Fitting a Minibinder to a Streptomyces PqqD Family Protein

A surface that mixes oily side chains with acidic ones asks two things of a binder. It must cover the hydrophobic groups closely enough to exclude water, yet leave each carboxylate with solvent or a polar partner. The target here, a PqqD family protein from Streptomyces, presented such a surface, mostly on helices, with aromatic residues from a neighboring strand. All structures were predictions, and every change in binding came from a computer model's assessment of those interfaces, not from experiment.

Target sequence: MRVLPGRGVTATVLENGELLLSKAGGDTYKFAPHTAALWIALRQHDGDPAEAANALAELWNAECVLIRAELEMWVDELRAAELCRVEG

Starting minibinder, 76 residues: NVKEKKKWKTRTATATLPADASEEKIIEIGEKLLRIVKYHYSENGFLGVDAIRNLTLTLKREGDKAILTVTYEVLQ

Modelled complex:
Amino acid sequence: MRVLPGRGVTATVLENGELLLSKAGGDTYKFAPHTAALWIALRQHDGDPAEAANALAELWNAECVLIRAELEMWVDELRAAELCRVEG
Amino acid sequence: NVKEKKKWKTRTATATLPADASEEKIIEIGEKLLRIVKYHYSENGFLGVDAIRNLTLTLKREGDKAILTVTYEVLQ
Repeated sequence: MRVLPGRGVTATVLENGELLLSKAGGDTYKFAPHTAALWIALRQHDGDPAEAANALAELWNAECVLIRAELEMWVDELRAAELCRVEG
Repeated sequence: NVKEKKKWKTRTATATLPADASEEKIIEIGEKLLRIVKYHYSENGFLGVDAIRNLTLTLKREGDKAILTVTYEVLQ
């Protein structure tokens, strides 16, 4: 399973750590730094949610099963808004 | 003229533990999962969700796994 940016979606990580996702055609969404880290981890791990969650669990000294749950919830919402796409 | 109306939709959040996880660990993870769902839709909520309701935590044991699920509804 690979989570990829949606078609025509531009991602920008701001200096304050926030994430902007902008769709072609004008919609822009802003996410807090914690949520931006989920996106960054997905990009760093070829969109693999299991590997991204494992990396964040180690970095944050946190429960991987909880990070995995949060990540999957967020991915589902991104998919519904066409901000990401899922392969595999 | 707005003709579409938001509707309540059912969603789930799932955490899977080994079946031999302690009762204390299961309770801890379940409570934290409930908080994750609530925070996702409070200040860090996303994408046109006006409300959340009816959060229910369940445990199901299947084979070598203990599966915690929060089932909830969103107005979207």

The binder's first strand and first helix lay against the target's Val65, Leu66 and Met73, with salt bridges to Glu63 and Glu77 on either side. The loop after that helix reached the target's Tyr29 and Phe31. All mutations were in the binder, and each mutant was compared with the reference, the best design up to that point.

Leu33Arg with Phe46Met was strongly disfavored by the calculation. Leu33, in the helix, had packed against the target's Leu66, and Phe46, in the loop, against Phe31, Glu77 and Leu78. No reliable complex was predicted. A charge on a hydrophobic face or the loss of an aromatic ring could each have been responsible.

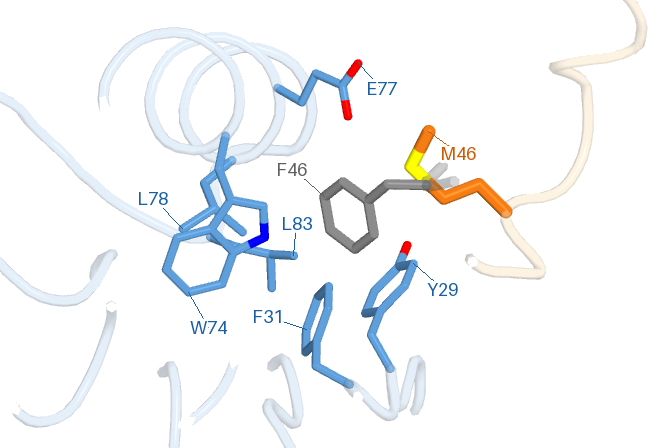
Phe46Met overlaid on the earlier pose near the target's Phe31, Glu77 and Leu78, with the old side chain gray, the new one orange and target residues blue. The close-ups each come from a single predicted structure, whose polar contacts are dashed; the description keeps to bonds found in a majority of the models.

With Leu17Ile and Phe46Val, predicted affinity fell steeply, and the binding mode became uncertain. Leu17, on the first strand, had rested on the target's Val65. Both replacements were hydrophobic but branched close to the backbone, and valine may have been too short to fill the space left by Phe46.

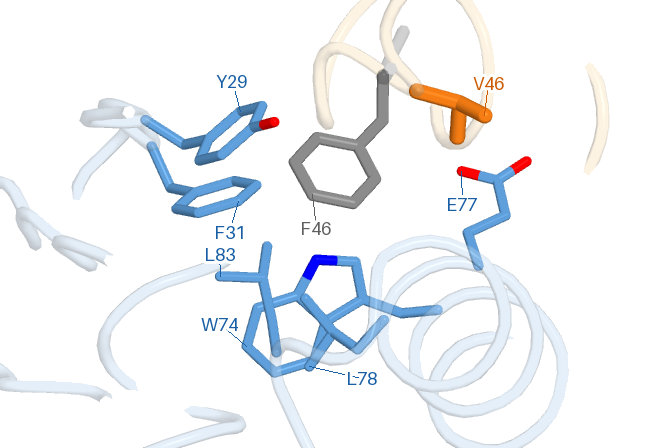
Phe46Val superimposed on the earlier pose, beside the target's Phe31, Glu77 and Leu78.

The calculation heavily disfavored Lys25His with Leu33Tyr, finding no convincing pose. Lys25, in the helix, had formed a salt bridge with the target's Glu63, which a shorter, mostly neutral histidine would struggle to keep. Tyrosine also brought a bulky ring where leucine had met the target's Leu66.

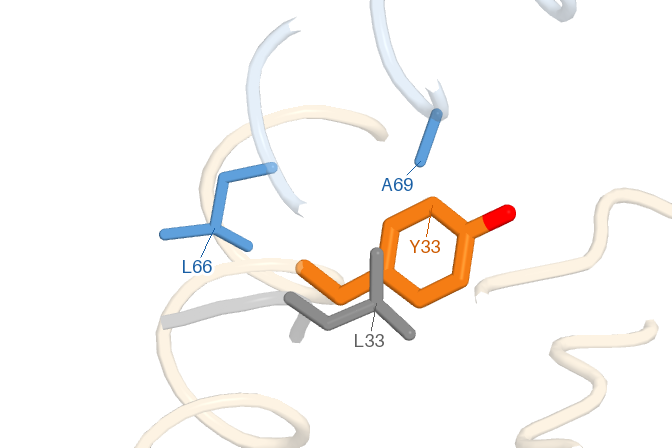
Leu33Tyr beside the target's Leu66 and Ala69.

Arg11Gln with Leu47Lys lowered predicted affinity sharply, and no dependable placement emerged. Glutamine removed the charge with which Arg11, on the first strand, had paired with the target's Glu77. Lysine put a charge in the loop where leucine had covered the target's Tyr29, Ala81 and Leu83, probably a costly place to bury one.

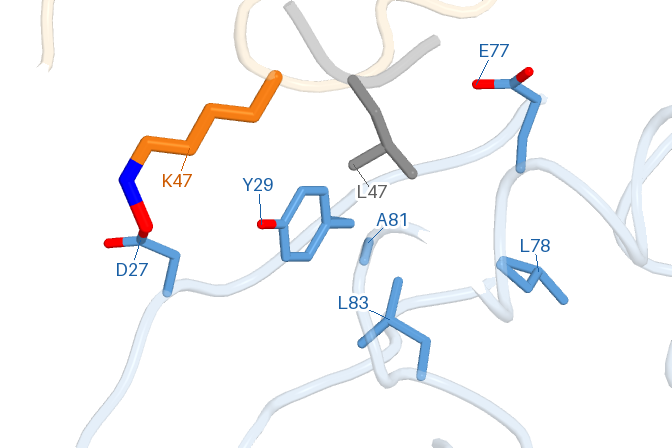
Leu47Lys near the target's Tyr29, Ala81 and Leu83.

Arg11Tyr with Leu33Pro was also strongly disfavored by the calculation, leaving the pose unresolved. Tyrosine could not reproduce the salt bridge to the target's Glu77. Proline lacks a backbone amide hydrogen, so it may have distorted the helix as well as removing the leucine that touched the target's Leu66.

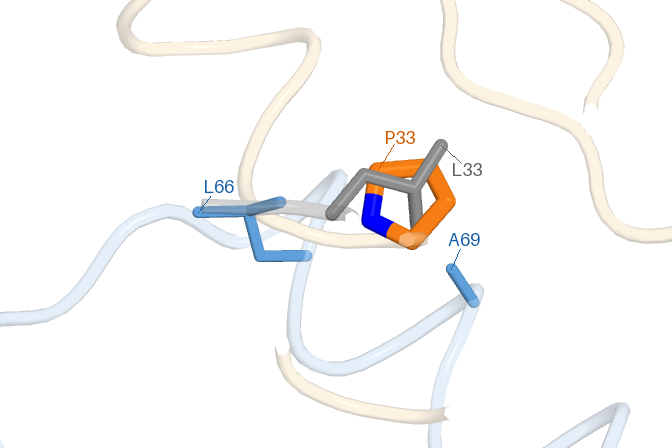
Leu33Pro overlaid on the earlier pose, next to the target's Leu66 and Ala69.

Predicted affinity dropped a long way for Leu17Glu with His40Tyr, which had no trustworthy pose. Glutamate replaced the hydrophobic partner of the target's Val65 with an acid. His40, in the helix, had packed against the target's Met73 and Trp74 and hydrogen-bonded to Glu77, and a larger ring may have crowded that spot.

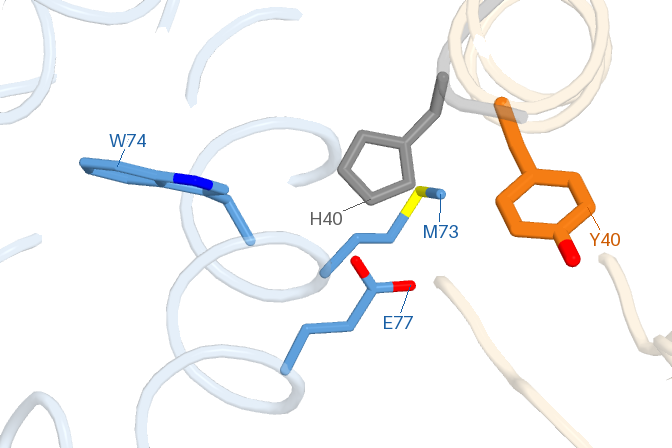
His40Tyr placed on the earlier pose, with the target's Met73, Trp74 and Glu77.

Arg11Asp with Ala15Gly produced a large fall in predicted affinity and no credible complex. Aspartate reversed the charge facing the target's Glu77, presumably turning attraction into repulsion. Glycine removed the methyl group that had touched the target's Val65, and it also tends to destabilize strands.

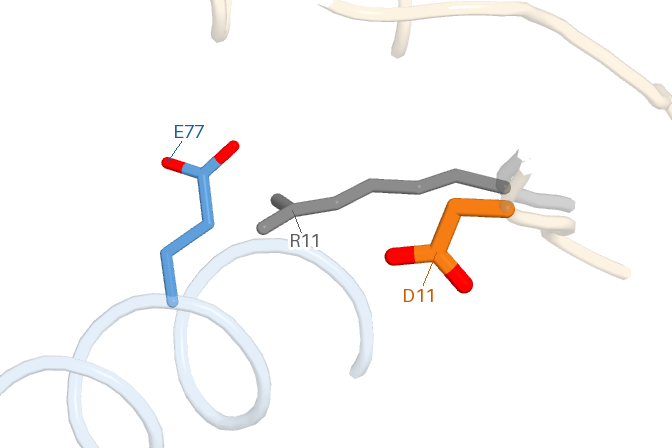
Arg11Asp superimposed on the earlier pose, with the target's Glu77.

The pairing of Arg11Tyr and Tyr41Leu was heavily disfavored by the calculation, which could not place the binder reliably. Tyr41, in the helix, had packed on the target's Met73 and Glu77 and hydrogen-bonded to the latter. Leucine has no hydroxyl, so this mutant gave up that bond together with the arginine's salt bridge.

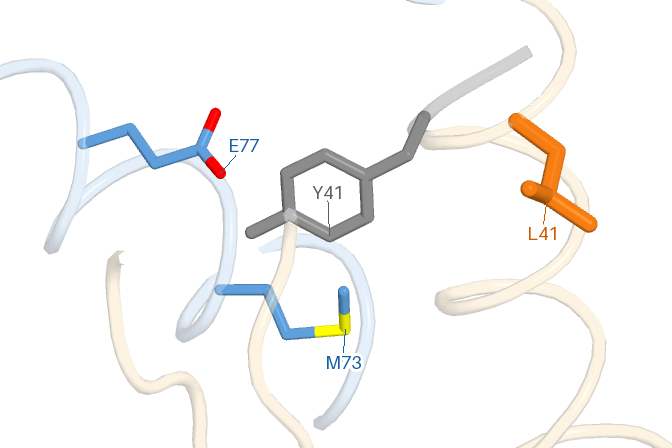
Tyr41Leu overlaid on the earlier pose, beside the target's Met73 and Glu77.

With Lys25Arg and Asn44Gln, predicted affinity rose, and this mutant became the reference. Arginine preserved the salt bridge to the target's Glu63. Asn44, at the end of the helix, had only grazed the target's Ala32, whereas glutamine, one methylene longer, hydrogen-bonded to Thr35. That reach plausibly helped, although the mutations were not tested apart. Meanwhile, the binder's Ile29 stopped packing on the target's Glu63, and Leu33 loosened against Leu66.

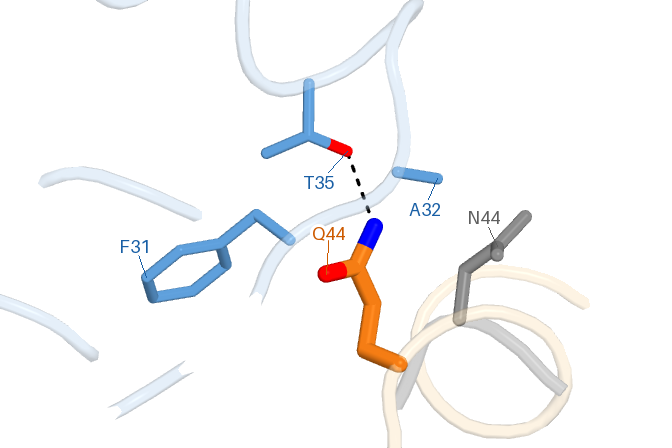
Asn44Gln near the target's Phe31, Ala32 and Thr35.

Leu17Tyr with Leu33Lys cut predicted affinity severely and left the binding mode in doubt. Tyrosine added bulk opposite the target's Val65. Leu33 now only brushed the target's Leu66 and Ala69, but lysine would still have brought a charge close to those nonpolar side chains.

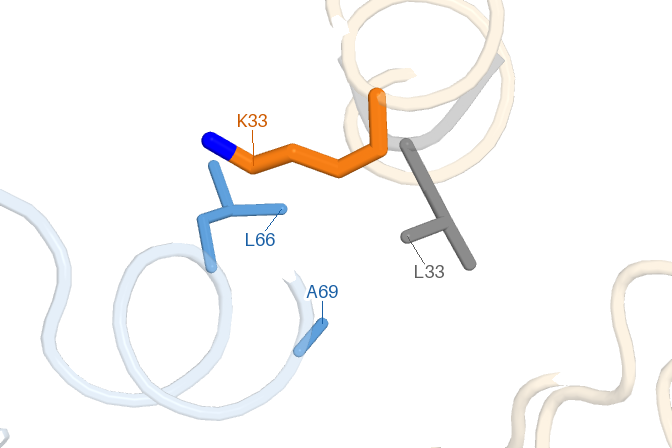
Leu33Lys placed on the earlier pose, next to the target's Leu66 and Ala69.

The calculation strongly disfavored Ile29Tyr with Leu33Phe. Ile29, in the helix, had packed on the target's Val65 and Leu66. Tyrosine kept Val65 and left Leu66, packing against and hydrogen-bonding to Glu63 instead. Phenylalanine made fuller contact than leucine with the target's Leu66 and Ala69. These contacts did not explain so large a loss.

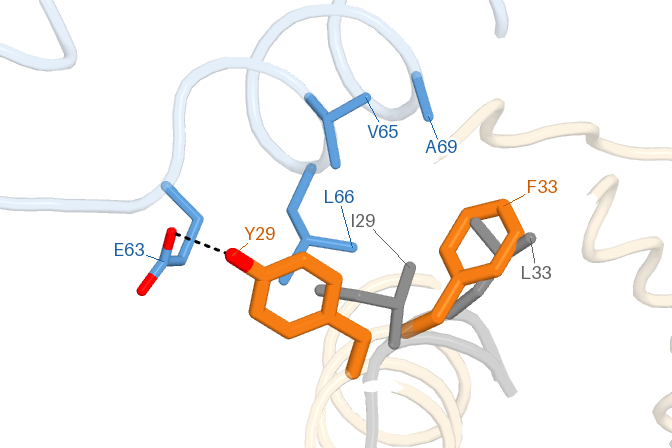
Ile29Tyr and Leu33Phe with the target's Glu63, Val65, Leu66 and Ala69.

For Arg11Phe with Ala15Ser, predicted affinity was far below that of the reference, and no reliable pose was found. Phenylalanine offered no charge to the target's Glu77. Serine added a hydroxyl where alanine had lightly touched the target's Val65, which has no polar side-chain group to satisfy it.

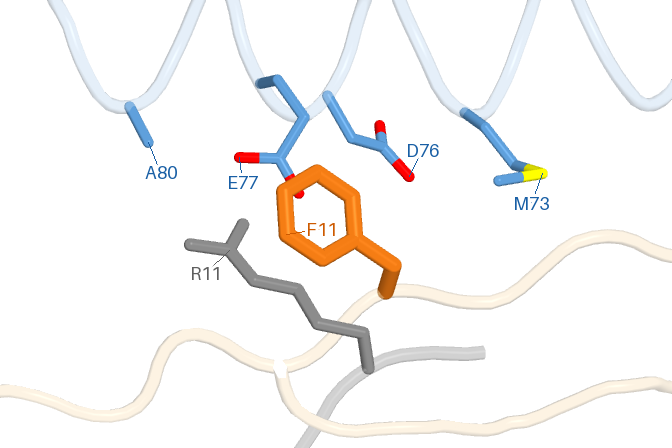
Arg11Phe overlaid on the earlier pose, near the target's Met73, Asp76, Glu77 and Ala80.

Arg11His with Tyr72Arg was likewise strongly disfavored by the calculation, with no convincing complex. Histidine probably lacked the reach and steady charge to pair with the target's Glu77. Tyr72, on the third strand, had just skimmed the target's Met73, and an arginine there did not rescue the mutant.

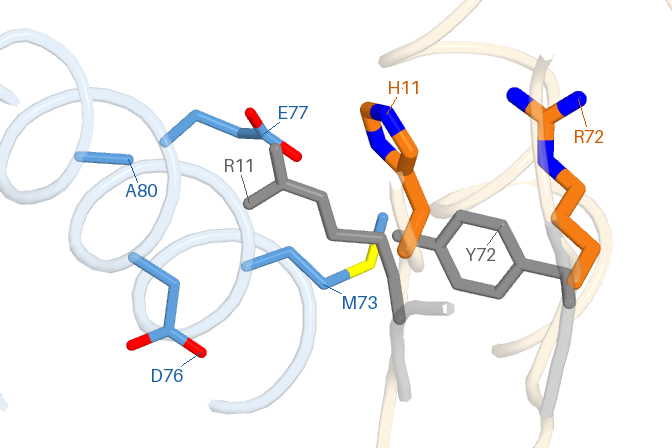
Arg11His and Tyr72Arg superimposed on the earlier pose, with the target's Met73, Asp76 and Glu77.

A steep fall in predicted affinity followed Arg11Val with Lys32Tyr, and the pose was again uncertain. Lys32, in the helix, had packed against the target's Leu66. The mutant lost that flexible side chain, the bridge to the target's Glu77, and positive charge that likely suited this acidic surface.

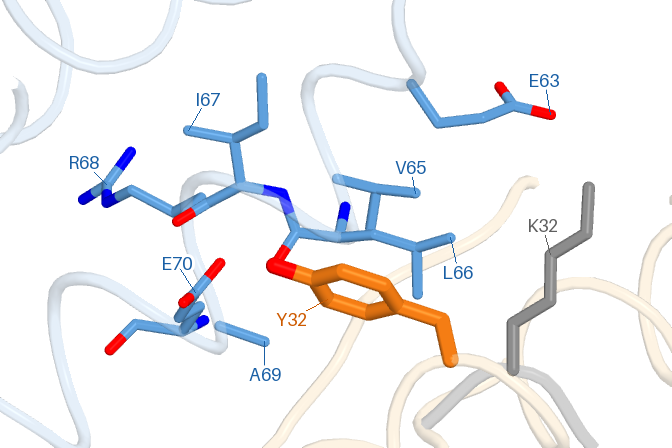
Lys32Tyr placed on the earlier pose, near the target's Glu63, Leu66 and Glu70.

Ile36Phe with His40Tyr was heavily disfavored by the calculation. In the helix, Ile36 had packed on the target's Leu66 and Glu70, whereas phenylalanine met Glu70 and Met73. Tyrosine kept histidine's contacts with the target's Met73 and Trp74 and added a hydrogen bond to the Trp74 backbone. However, the binder shifted, and its Ile29 lost the target's Leu66, suggesting that the larger side chains together had unseated the helix.

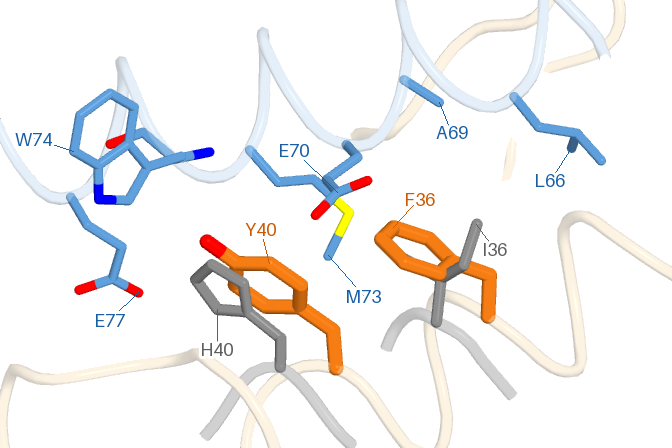
His40Tyr and Ile36Phe with the target's Leu66, Glu70, Met73 and Trp74.

The calculation favored Phe46Trp with Asp50Thr, and both were carried into the new reference. Phe46 had been packing on the target's Phe31, Trp74 and Glu77. Tryptophan kept Phe31 and Trp74, exchanged Glu77 for Met73, and hydrogen-bonded to Thr35, as its indole NH allows. The binder's His40 left the target's Met73 and Trp74 to pack on and hydrogen-bond with Glu70. Loop position 50 had no persistent target contact before or after, so tryptophan was the likelier contributor, though removing an acid may also have helped.

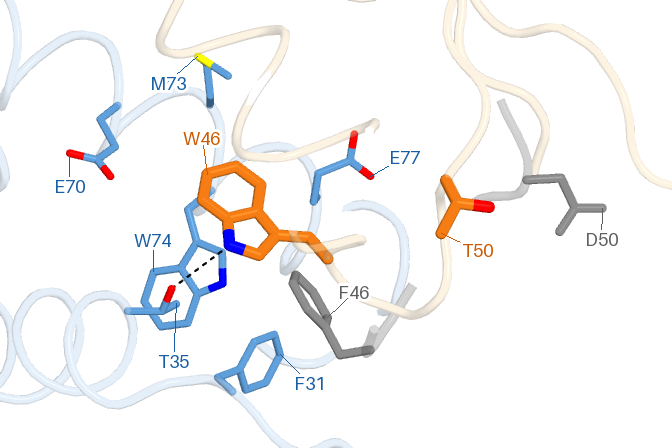
Phe46Trp and Asp50Thr, with the old binder overlaid on the new pose, near the target's Phe31, Thr35, Met73 and Trp74.

His40Ser with Leu47Phe raised predicted affinity greatly and became the reference. Serine gave up histidine's hydrogen bond to the target's Glu70 and made only glancing contact with Glu70 and Met73. Phenylalanine retained leucine's contacts with the target's Tyr29, Phe31, Glu77 and Leu83 and extended to Leu78 and Ala81. The binder's Trp46 now packed on the target's Glu70, and Gln44 on His34. Serine may have made room while phenylalanine filled the hydrophobic patch, but their shares could not be separated.

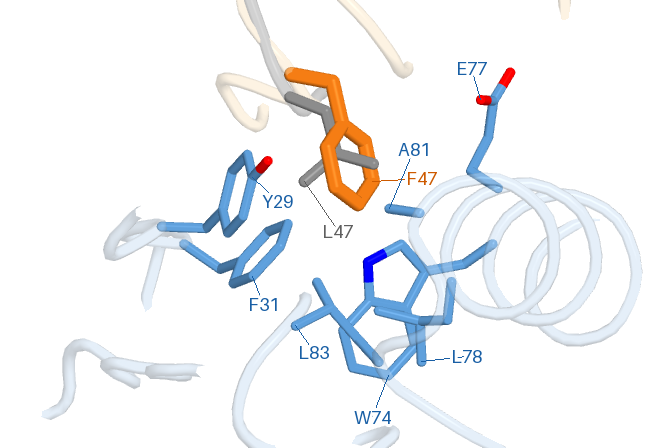
Leu47Phe among the target's Tyr29, Phe31, Leu78, Ala81 and Leu83.

With Ile29Leu and Val37Thr, both in the helix, predicted affinity fell sharply. Leucine still packed on the target's Val65 and Leu66, and threonine, like valine, on Met73. Elsewhere, the binder's Ile36 lost the target's Met73, and Gln44 lost both its packing on His34 and its hydrogen bond to Thr35. A changed branch point or a hydroxyl beside methionine may have disturbed the fit along the helix.

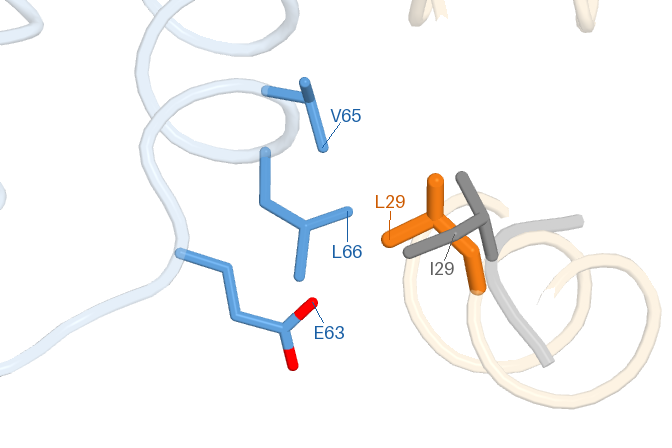
Ile29Leu beside the target's Glu63, Val65 and Leu66.

The best design therefore carried Lys25Arg, His40Ser, Asn44Gln, Phe46Trp, Leu47Phe and Asp50Thr. Its interface was modelled with confidence, and its predicted affinity was far above that of the starting binder.

Final sequence: NVKEKKKWKTRTATATLPADASEERIIEIGEKLLRIVKYSYSEQGWFGVTAIRNLTLTLKREGDKAILTVTYEVLQ

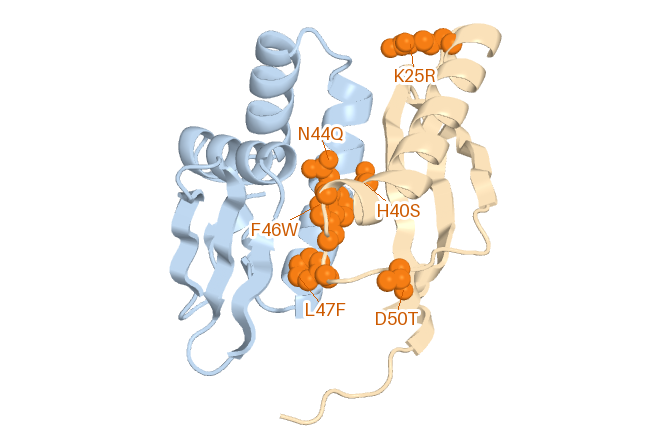
The whole final complex, with the target pale blue, the binder pale orange and side chains that differ from the start as orange spheres.

For this target, the predictions favored large aromatic residues in the binder's loop: tryptophan at 46, between the target's Phe31, Thr35 and Trp74, and phenylalanine at 47, over Tyr29, Leu78, Ala81 and Leu83. Nearby, they favored a small side chain at binder position 40 and a glutamine at 44 able to reach the target's Thr35. Along the target's Val65, Leu66 and Met73, the preferred designs kept the binder's aliphatic Leu17, Ile29, Leu33, Ile36 and Val37. They also gave the acids partners, with the binder's Arg11 and Tyr41 at the target's Glu77, and Arg25 and Lys32 at Glu63.

Because mutations always came in pairs, these assignments remained inferences. The calculation consistently disfavored mutants that replaced Arg11 or Leu33, put charges against hydrophobic patches, shrank position 46, or introduced bulky rings along the helix face.